User: The target is a MarR family transcriptional regulator from Pseudonocardiaceae: MPAHRESLDQQWREHVDRILLNPARLFVMALLVSPDHYRFGYLCECSGVTKPVMARHVRRLRDAGYVETRRGAYQESWVRITALGHQRFDGHMKAINETVTRAREHGRSVRS
The starting minibinder is: SEEERIALLAIAQVFLVEMAKKSPKLFKVAKKFFEQLEGYLFDDSDLSFDIDESDKEAVEVKNKFKKKLKEVLQ

Predicted starting complex, target first:
């Protein structure tokens, strides 16, 4: 079945999750998909991001519904991925991988 | 070009996730390279990938990242 393909730029804009383009937020989600939760301090240590900066990123993820925290954001020890967060991470990674595939195809056929 | 920028950023995103799943140290190195790539693409910064050359793990990450970027640009 022939597929109607979007341009590479359109694929990027429409299918990637802009919240997850940030490296620190991508990292948090990548870790949380297995085993589904981590201590806040561990996320900071592993990412090399300071506690204030990580708190801002975790808040952004929480406000989007991608994670939840226990007993308050910066005082709570644990961050846990939600079902929505898992779905959005998987969708983002699918879109990113498709973008890479499309770029390789276009680079060979269009520019040669 | 904008398509080349998008392709490079997508590759870097895949690489960041790969390194995050392997270890915190590898992720931190990859994150540094991602930030340098962004500076190159948007701020005319040098794409030097400066690292401690005596740190063999970091050198390996650098070489893997450069190889993946070449796969898209070739």
């Amino acid at each position: 079945m022939p597929a109607h393909r979007e341009s590479l730029d359109q694929q990027w804009r429409e299918h990637v999750d802009r919240i997850l383009l940030n490296p620190a937020r991508l990292f948090v989600m990548a870790l949380l998909v297995s085993p589904d939760h981590y201590r806040f301090g561990y996320l900071c240590e592993c990412s090399g991001v300071t506690k204030p900066v990580m708190a801002r990123h975790v808040r952004r993820l929480r406000d989007a519904g991608y994670v939840e925290t226990r007993r308050g954001a910066y005082q709570e020890s644990w961050v846990r991925i939600t079902a929505l967060g898992h779905q959005r991470f998987d969708g983002h990674m699918k879109a990113i991988n498709e973008t890479v595939t499309r770029a390789r195809e276009h680079g060979r056929s269009v520019r040669s | 070009s904008e398509e080349e920028r998008i392709a490079l950023l997508a590759i870097a995103q895949v690489f960041l996730v790969e390194m995050a799943k392997k270890s915190p140290k590898l992720f931190k190195v990859a994150k540094k390279f991602f930030e340098q790539l962004e500076g190159y693409l948007f701020d005319d910064s040098d794409l030097s990938f400066d690292i401690d050359e005596s740190d063999k793990e970091a050198v390996e990450v650098k070489n893997k990242f450069k190889k993946k970027l070449k796969e898209v640009l070739q």
How does it sit?

Expert: Binder helix 1 lays I6, L9 and A10 against target W12, and V17 against target L26, A30, F89 and M93. Between them, binder Q13 hydrogen bonds to target H92 and the L21 backbone. On helix 2, binder F27 meets the target's own F27, and binder K28 bonds to the target E45 backbone. From helix 3, binder E71 forms a salt bridge with target R104. Every structure and outcome here comes from computation, with no assay behind it.

User: With this binder as the baseline, what does S1T+I6V+K31R do?

Expert: It is predicted to bind more weakly. Binder V6 still touches target D9 and W12, R31 settles against target P23, and T1 makes no steady contact. Valine may fill the space less fully, but the contacts offer no clear explanation.

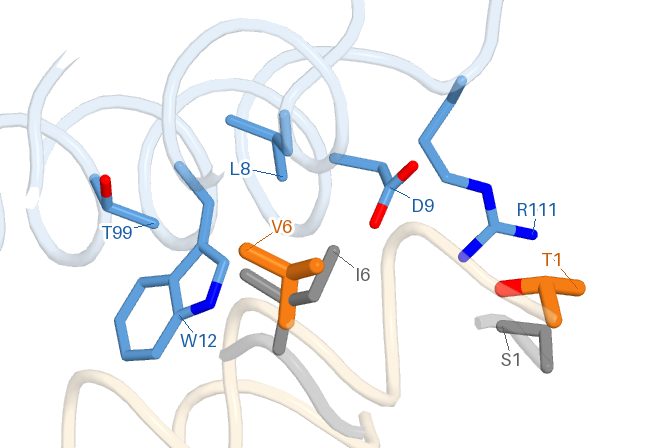
I6V and S1T with target L8, D9, W12, T99 and R111; old side chains are gray, new ones orange and target residues blue. Here and below, any dashes link polar atoms that lie close in one sampled model; the description keeps to bonds found in a majority of the models.

User: And S1T+Q13M+F34N?

Expert: This variant underperforms badly in silico, with no reliable placement on the target. Methionine cannot make binder Q13's side-chain hydrogen bonds, and asparagine removes the ring that lay on target P23. Either loss could matter.

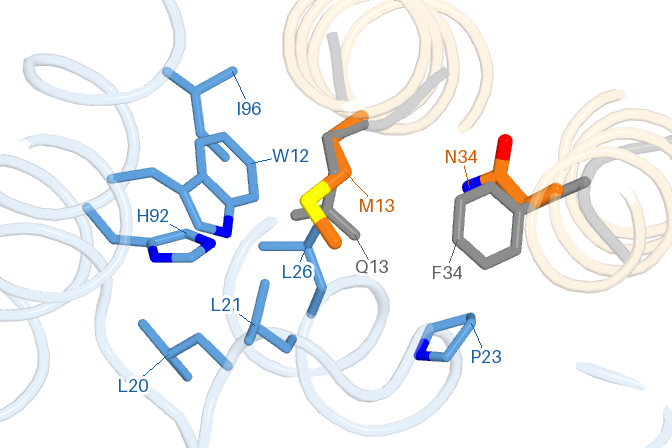
Q13M and F34N with target L21, P23, L26 and H92.

User: What about A10N+Q13I+L16F?

Expert: Predicted binding is about unchanged, though the binder sits differently. Its N10 takes over the hydrogen bond to target H92, I13 lies against target P23, L26 and F27, and F16 moves onto target F27. The replacement bond may offset losing glutamine. The baseline stays.

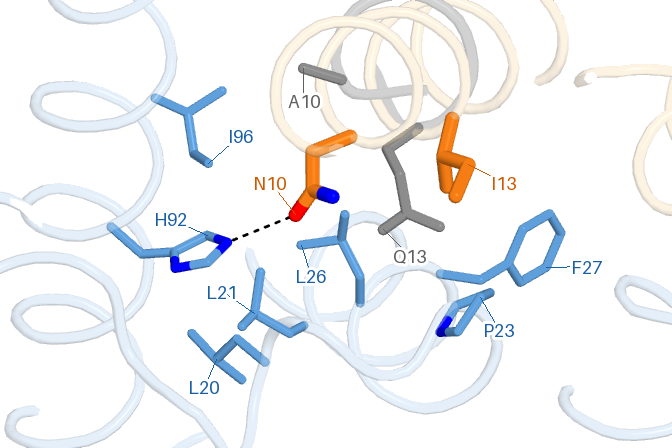
Q13I and A10N with target L21, P23, L26, F27 and H92, the old binder overlaid on the new pose.

User: How does F27W+F34H fare?

Expert: It is computed to be neutral and is not kept. Binder W27 retains target F27 and S47 and adds P23 and A24, while H34 touches target P23 as phenylalanine did. A larger ring seems to fit at binder position 27, without evident benefit.

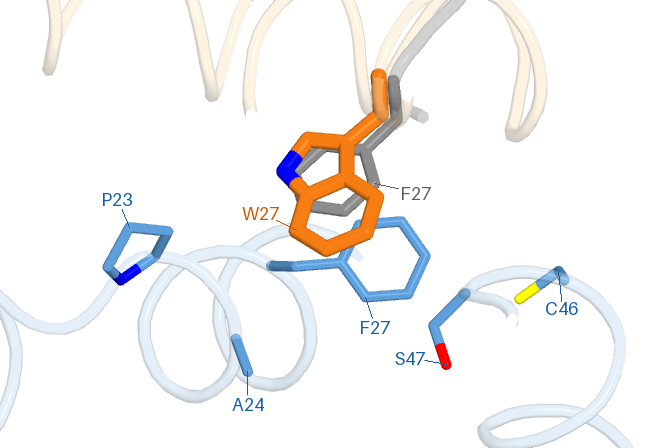
F27W with target P23, A24, F27 and S47.

User: What happens with V14Y+P24K+E71G?

Expert: The combination is computed to be unfavorable. Binder Y14 rests on target N97, where valine only grazed the surface, and K24 keeps proline's contact with target C46. Glycine gives up the salt bridge to target R104, a plausible cost that is not isolated here.

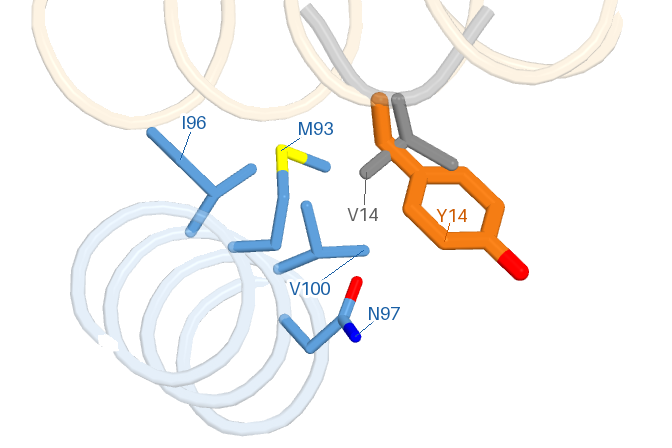
V14Y with target M93, I96, N97 and V100.

User: And E4D+I11T+K28R?

Expert: This one is predicted to bind more tightly and becomes the baseline. Binder R28 keeps the bond to the target E45 backbone and adds one to that of C46, suiting arginine's multiple hydrogen bond donors. Binder T11 eases off target V100, V14 now meets target I96 and N97, and D4 has no steady partner. Arginine may be responsible, but the mutations came together.

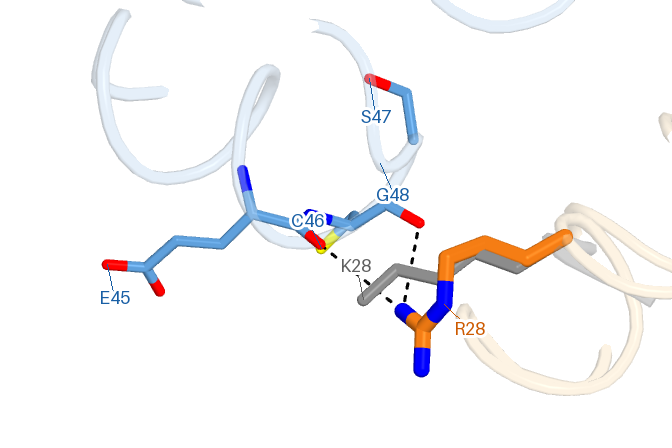
K28R with target E45, C46, S47 and G48.

User: What does Q13W+F34H do?

Expert: Predicted binding is much weaker. Binder W13 spreads across more of the target, including W12, N22 and P23, but loses both of glutamine's hydrogen bonds. Binder H34 comes off target P23, and L16 off target L26. The bulky ring probably disturbs the fit at a site that rewards a polar tip.

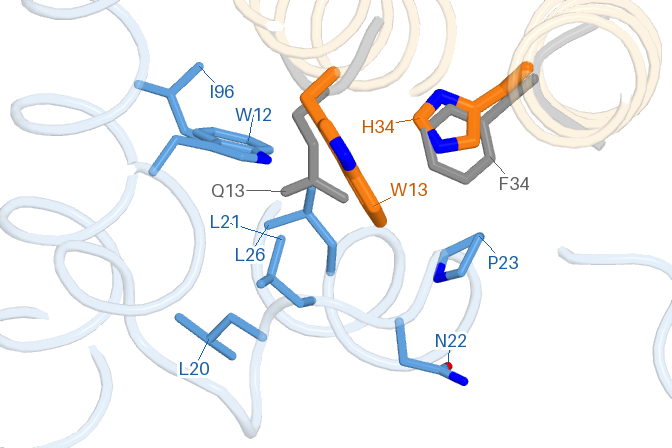
Q13W and F34H with target W12, L21, N22, P23 and L26.

User: How about E2Q+F34H?

Expert: It outperforms the baseline in silico, so both mutations carry forward. Binder E2 sat near the like charge of target D9; neutral glutamine only brushes it, plausibly relieving repulsion. Binder H34 preserves the contact with target P23. Their separate contributions are unknown.

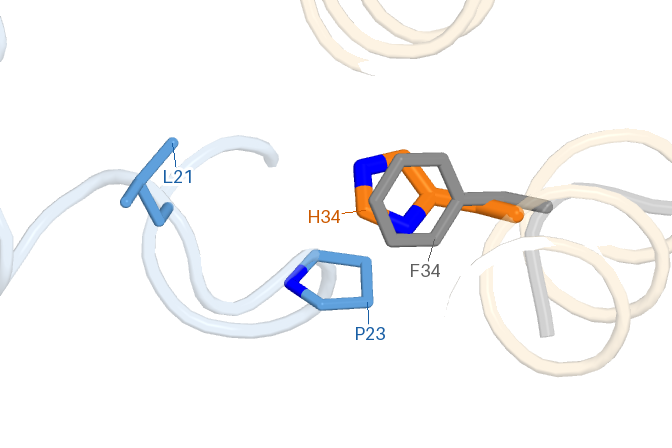
F34H with target L21 and P23.

User: And I6V+L9F+A20F?

Expert: That is computed to be strongly unfavorable. Binder V6 keeps target W12 but loses D9. Binder F9 reaches beyond target W12 to L21, and F20 beyond target F27 to A30 and L31. The added contacts do not explain the drop, though two new rings might crowd the helix.

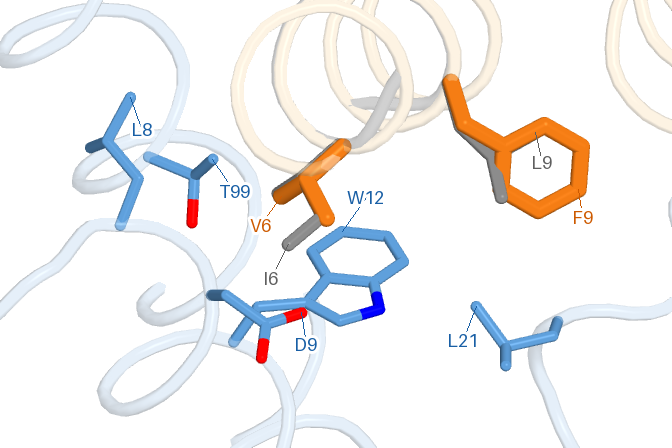
I6V and L9F with target L8, D9, W12 and L21.

User: What comes of A10G+L16P+F27P?

Expert: The variant is predicted to bind far more weakly, and its position on the target is uncertain. Binder A10 had nestled against target W12, I96 and T99, L16 against P23 and L26, and F27 against F27 and S47. Glycine loosens helices and proline interrupts their backbone bonding, so both contacting helices may suffer.

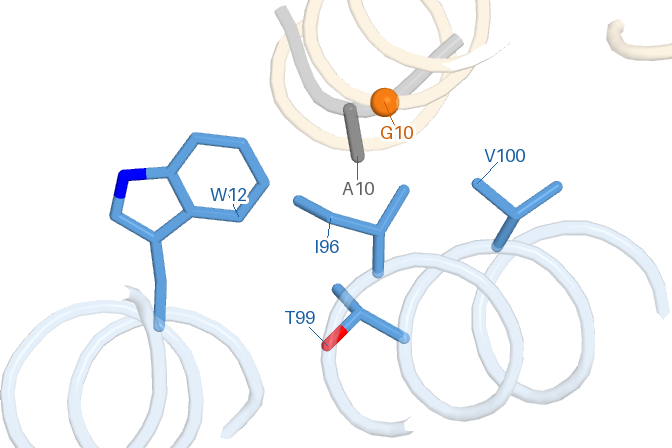
A10G with target W12, I96, T99 and V100.

User: What about E3D+V14Q+V72A?

Expert: It performs about the same in silico, leaving the baseline in place. Binder D3 still touches target L8. Binder Q14 trades valine's contact with target I96 for V100 and a hydrogen bond to N97, while the shorter A72 nearly leaves target A103. Gains and losses may cancel.

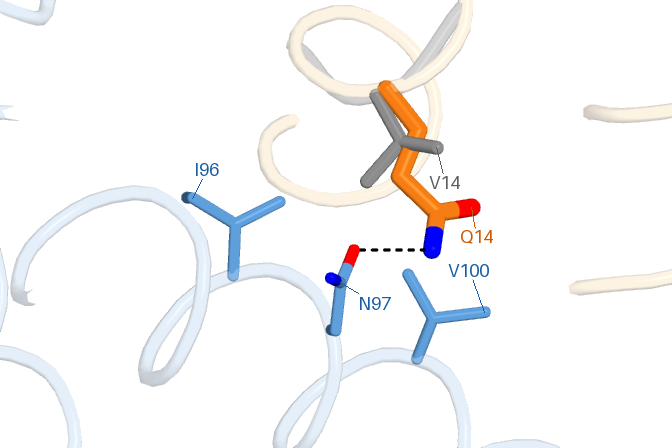
V14Q with target I96, N97 and V100.

User: And V17A+F27P?

Expert: Weaker binding is predicted. Binder A17 keeps target M93 but no longer reaches L26 or A30. Binder P27 abandons target F27 and only skims the E45 to G48 stretch, while R28 loses its bond to target C46. Both mutations remove nonpolar bulk, which likely matters here.

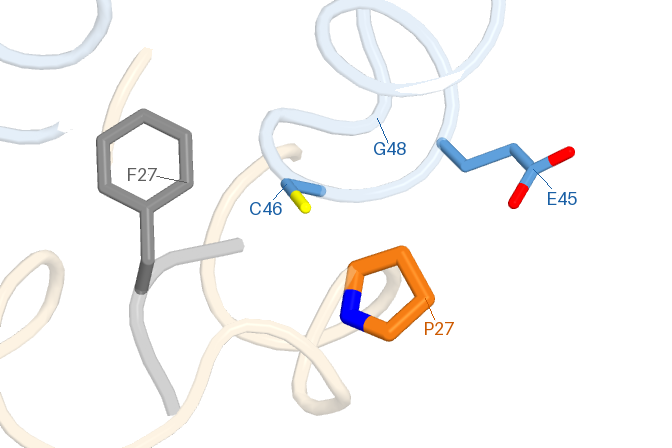
F27P with target E45, C46 and G48, the old binder overlaid on the new pose.

User: How does H34F+E38L+E71L do?

Expert: It underperforms in silico. Binder F34 touches target P23 as histidine did, and L38 loses glutamate's faint contacts with target L21 and P23. Binder L71 lies against target R104 but cannot pair with its charge. Losing that bridge again accompanies a decline, suggesting it is useful.

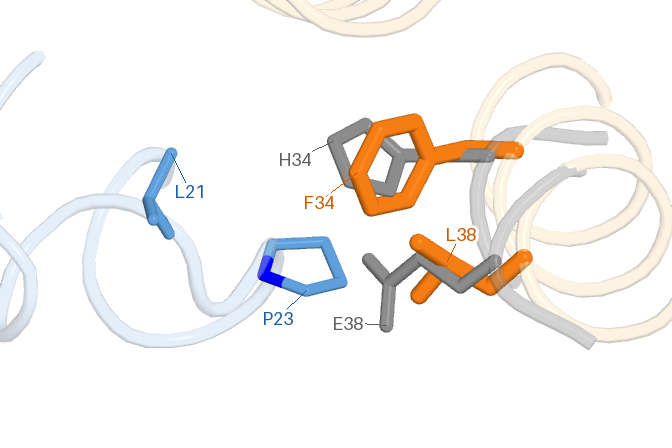
H34F and E38L with target L21 and P23.

User: What about E3I+T11W+Q74D?

Expert: A large loss of affinity is predicted. Binder I3 moves from target L8 to H106, W11 hardly touches target V100 despite its size, and D74 only brushes target R111. Elsewhere, binder E71 loses its salt bridge, V14 leaves target N97 and L16 leaves target L26, suggesting a widely disturbed fit.

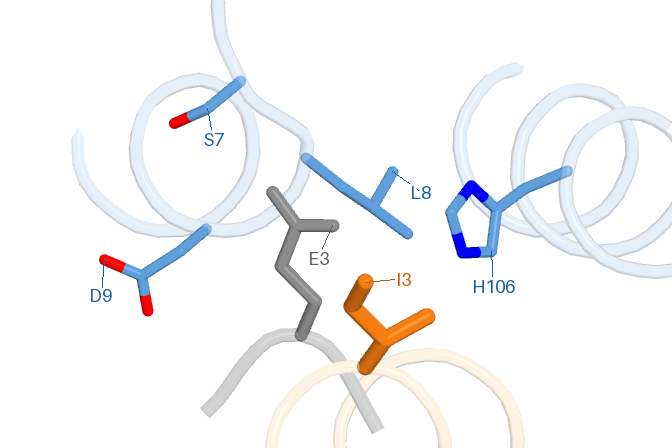
E3I with target S7, L8, D9 and H106.

User: And F27V+R28T?

Expert: The pair is computed to be unfavorable. Binder V27 still meets target F27, and T28 still bonds to the target C46 backbone, but both lose target S47. These short, branched side chains probably cover less of this patch, and they suit helices less well.

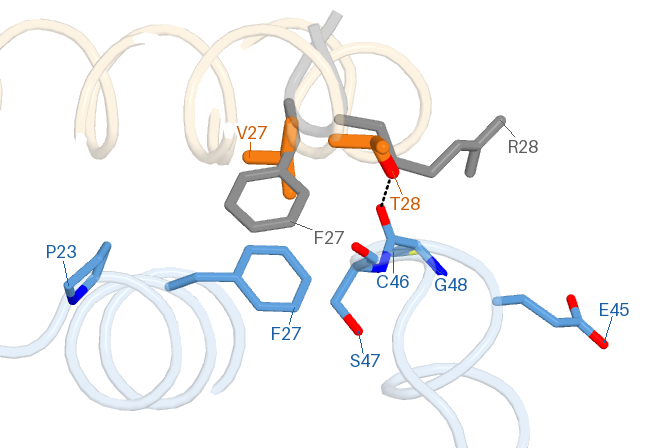
R28T and F27V with target F27, C46 and S47.

User: What does Q2K+E3D+L16G do?

Expert: It is predicted to bind more tightly and becomes the baseline. Binder K2 rests against target D9, a complementary charge, although no salt bridge appears, and D3 keeps target L8. Binder G16 gives up target P23 and L26, while V17 gains target F27, K21 gains A30 and P24 gains Y42. Removing leucine may let the helices settle closer, but no mutation is isolated, and binder R28 loses its bond to target C46.

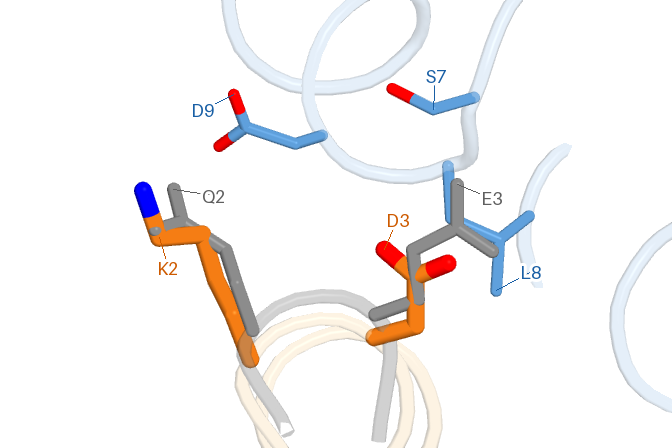
Q2K and E3D with target S7, L8 and D9.

User: Which design is best overall?

Expert: That one, which far outperforms the start in silico and has a confidently predicted interface. It carries E2K+E3D+E4D+I11T+L16G+K28R+F34H: SKDDRIALLATAQVFGVEMAKKSPKLFRVAKKFHEQLEGYLFDDSDLSFDIDESDKEAVEVKNKFKKKLKEVLQ

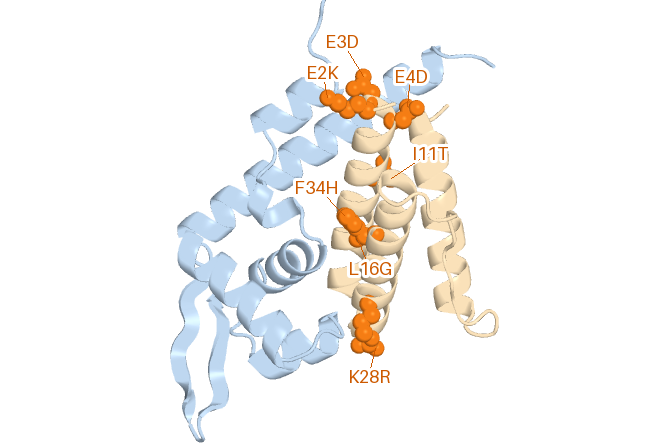
The final complex, target pale blue and binder pale orange, with side chains that differ from the start as orange spheres.

User: So what does this target want from a binder?

Expert: The predictions favor a nonpolar helix face, with binder I6, L9 and A10 around target W12 and V17 against target L26, F27, A30, F89 and M93. Within that face, they favor a polar partner for target H92, supplied by binder Q13 or, in another pose, N10.

On binder helix 2, they favor an aromatic ring at 27 against target F27, arginine at 28 for the backbone around target E45, and histidine at 34 beside target P23. At the edges, they favor a neutral or positive side chain at binder position 2 near target D9, and glutamate at 71 opposite target R104.

They disfavor prolines at binder positions 16 and 27, shrinking 6, 17, 27 or 28, and large rings at 9, 11, 13 or 20. All these preferences come from combined mutations, so each is an inference, and extra contacts alone do not ensure tighter predicted binding.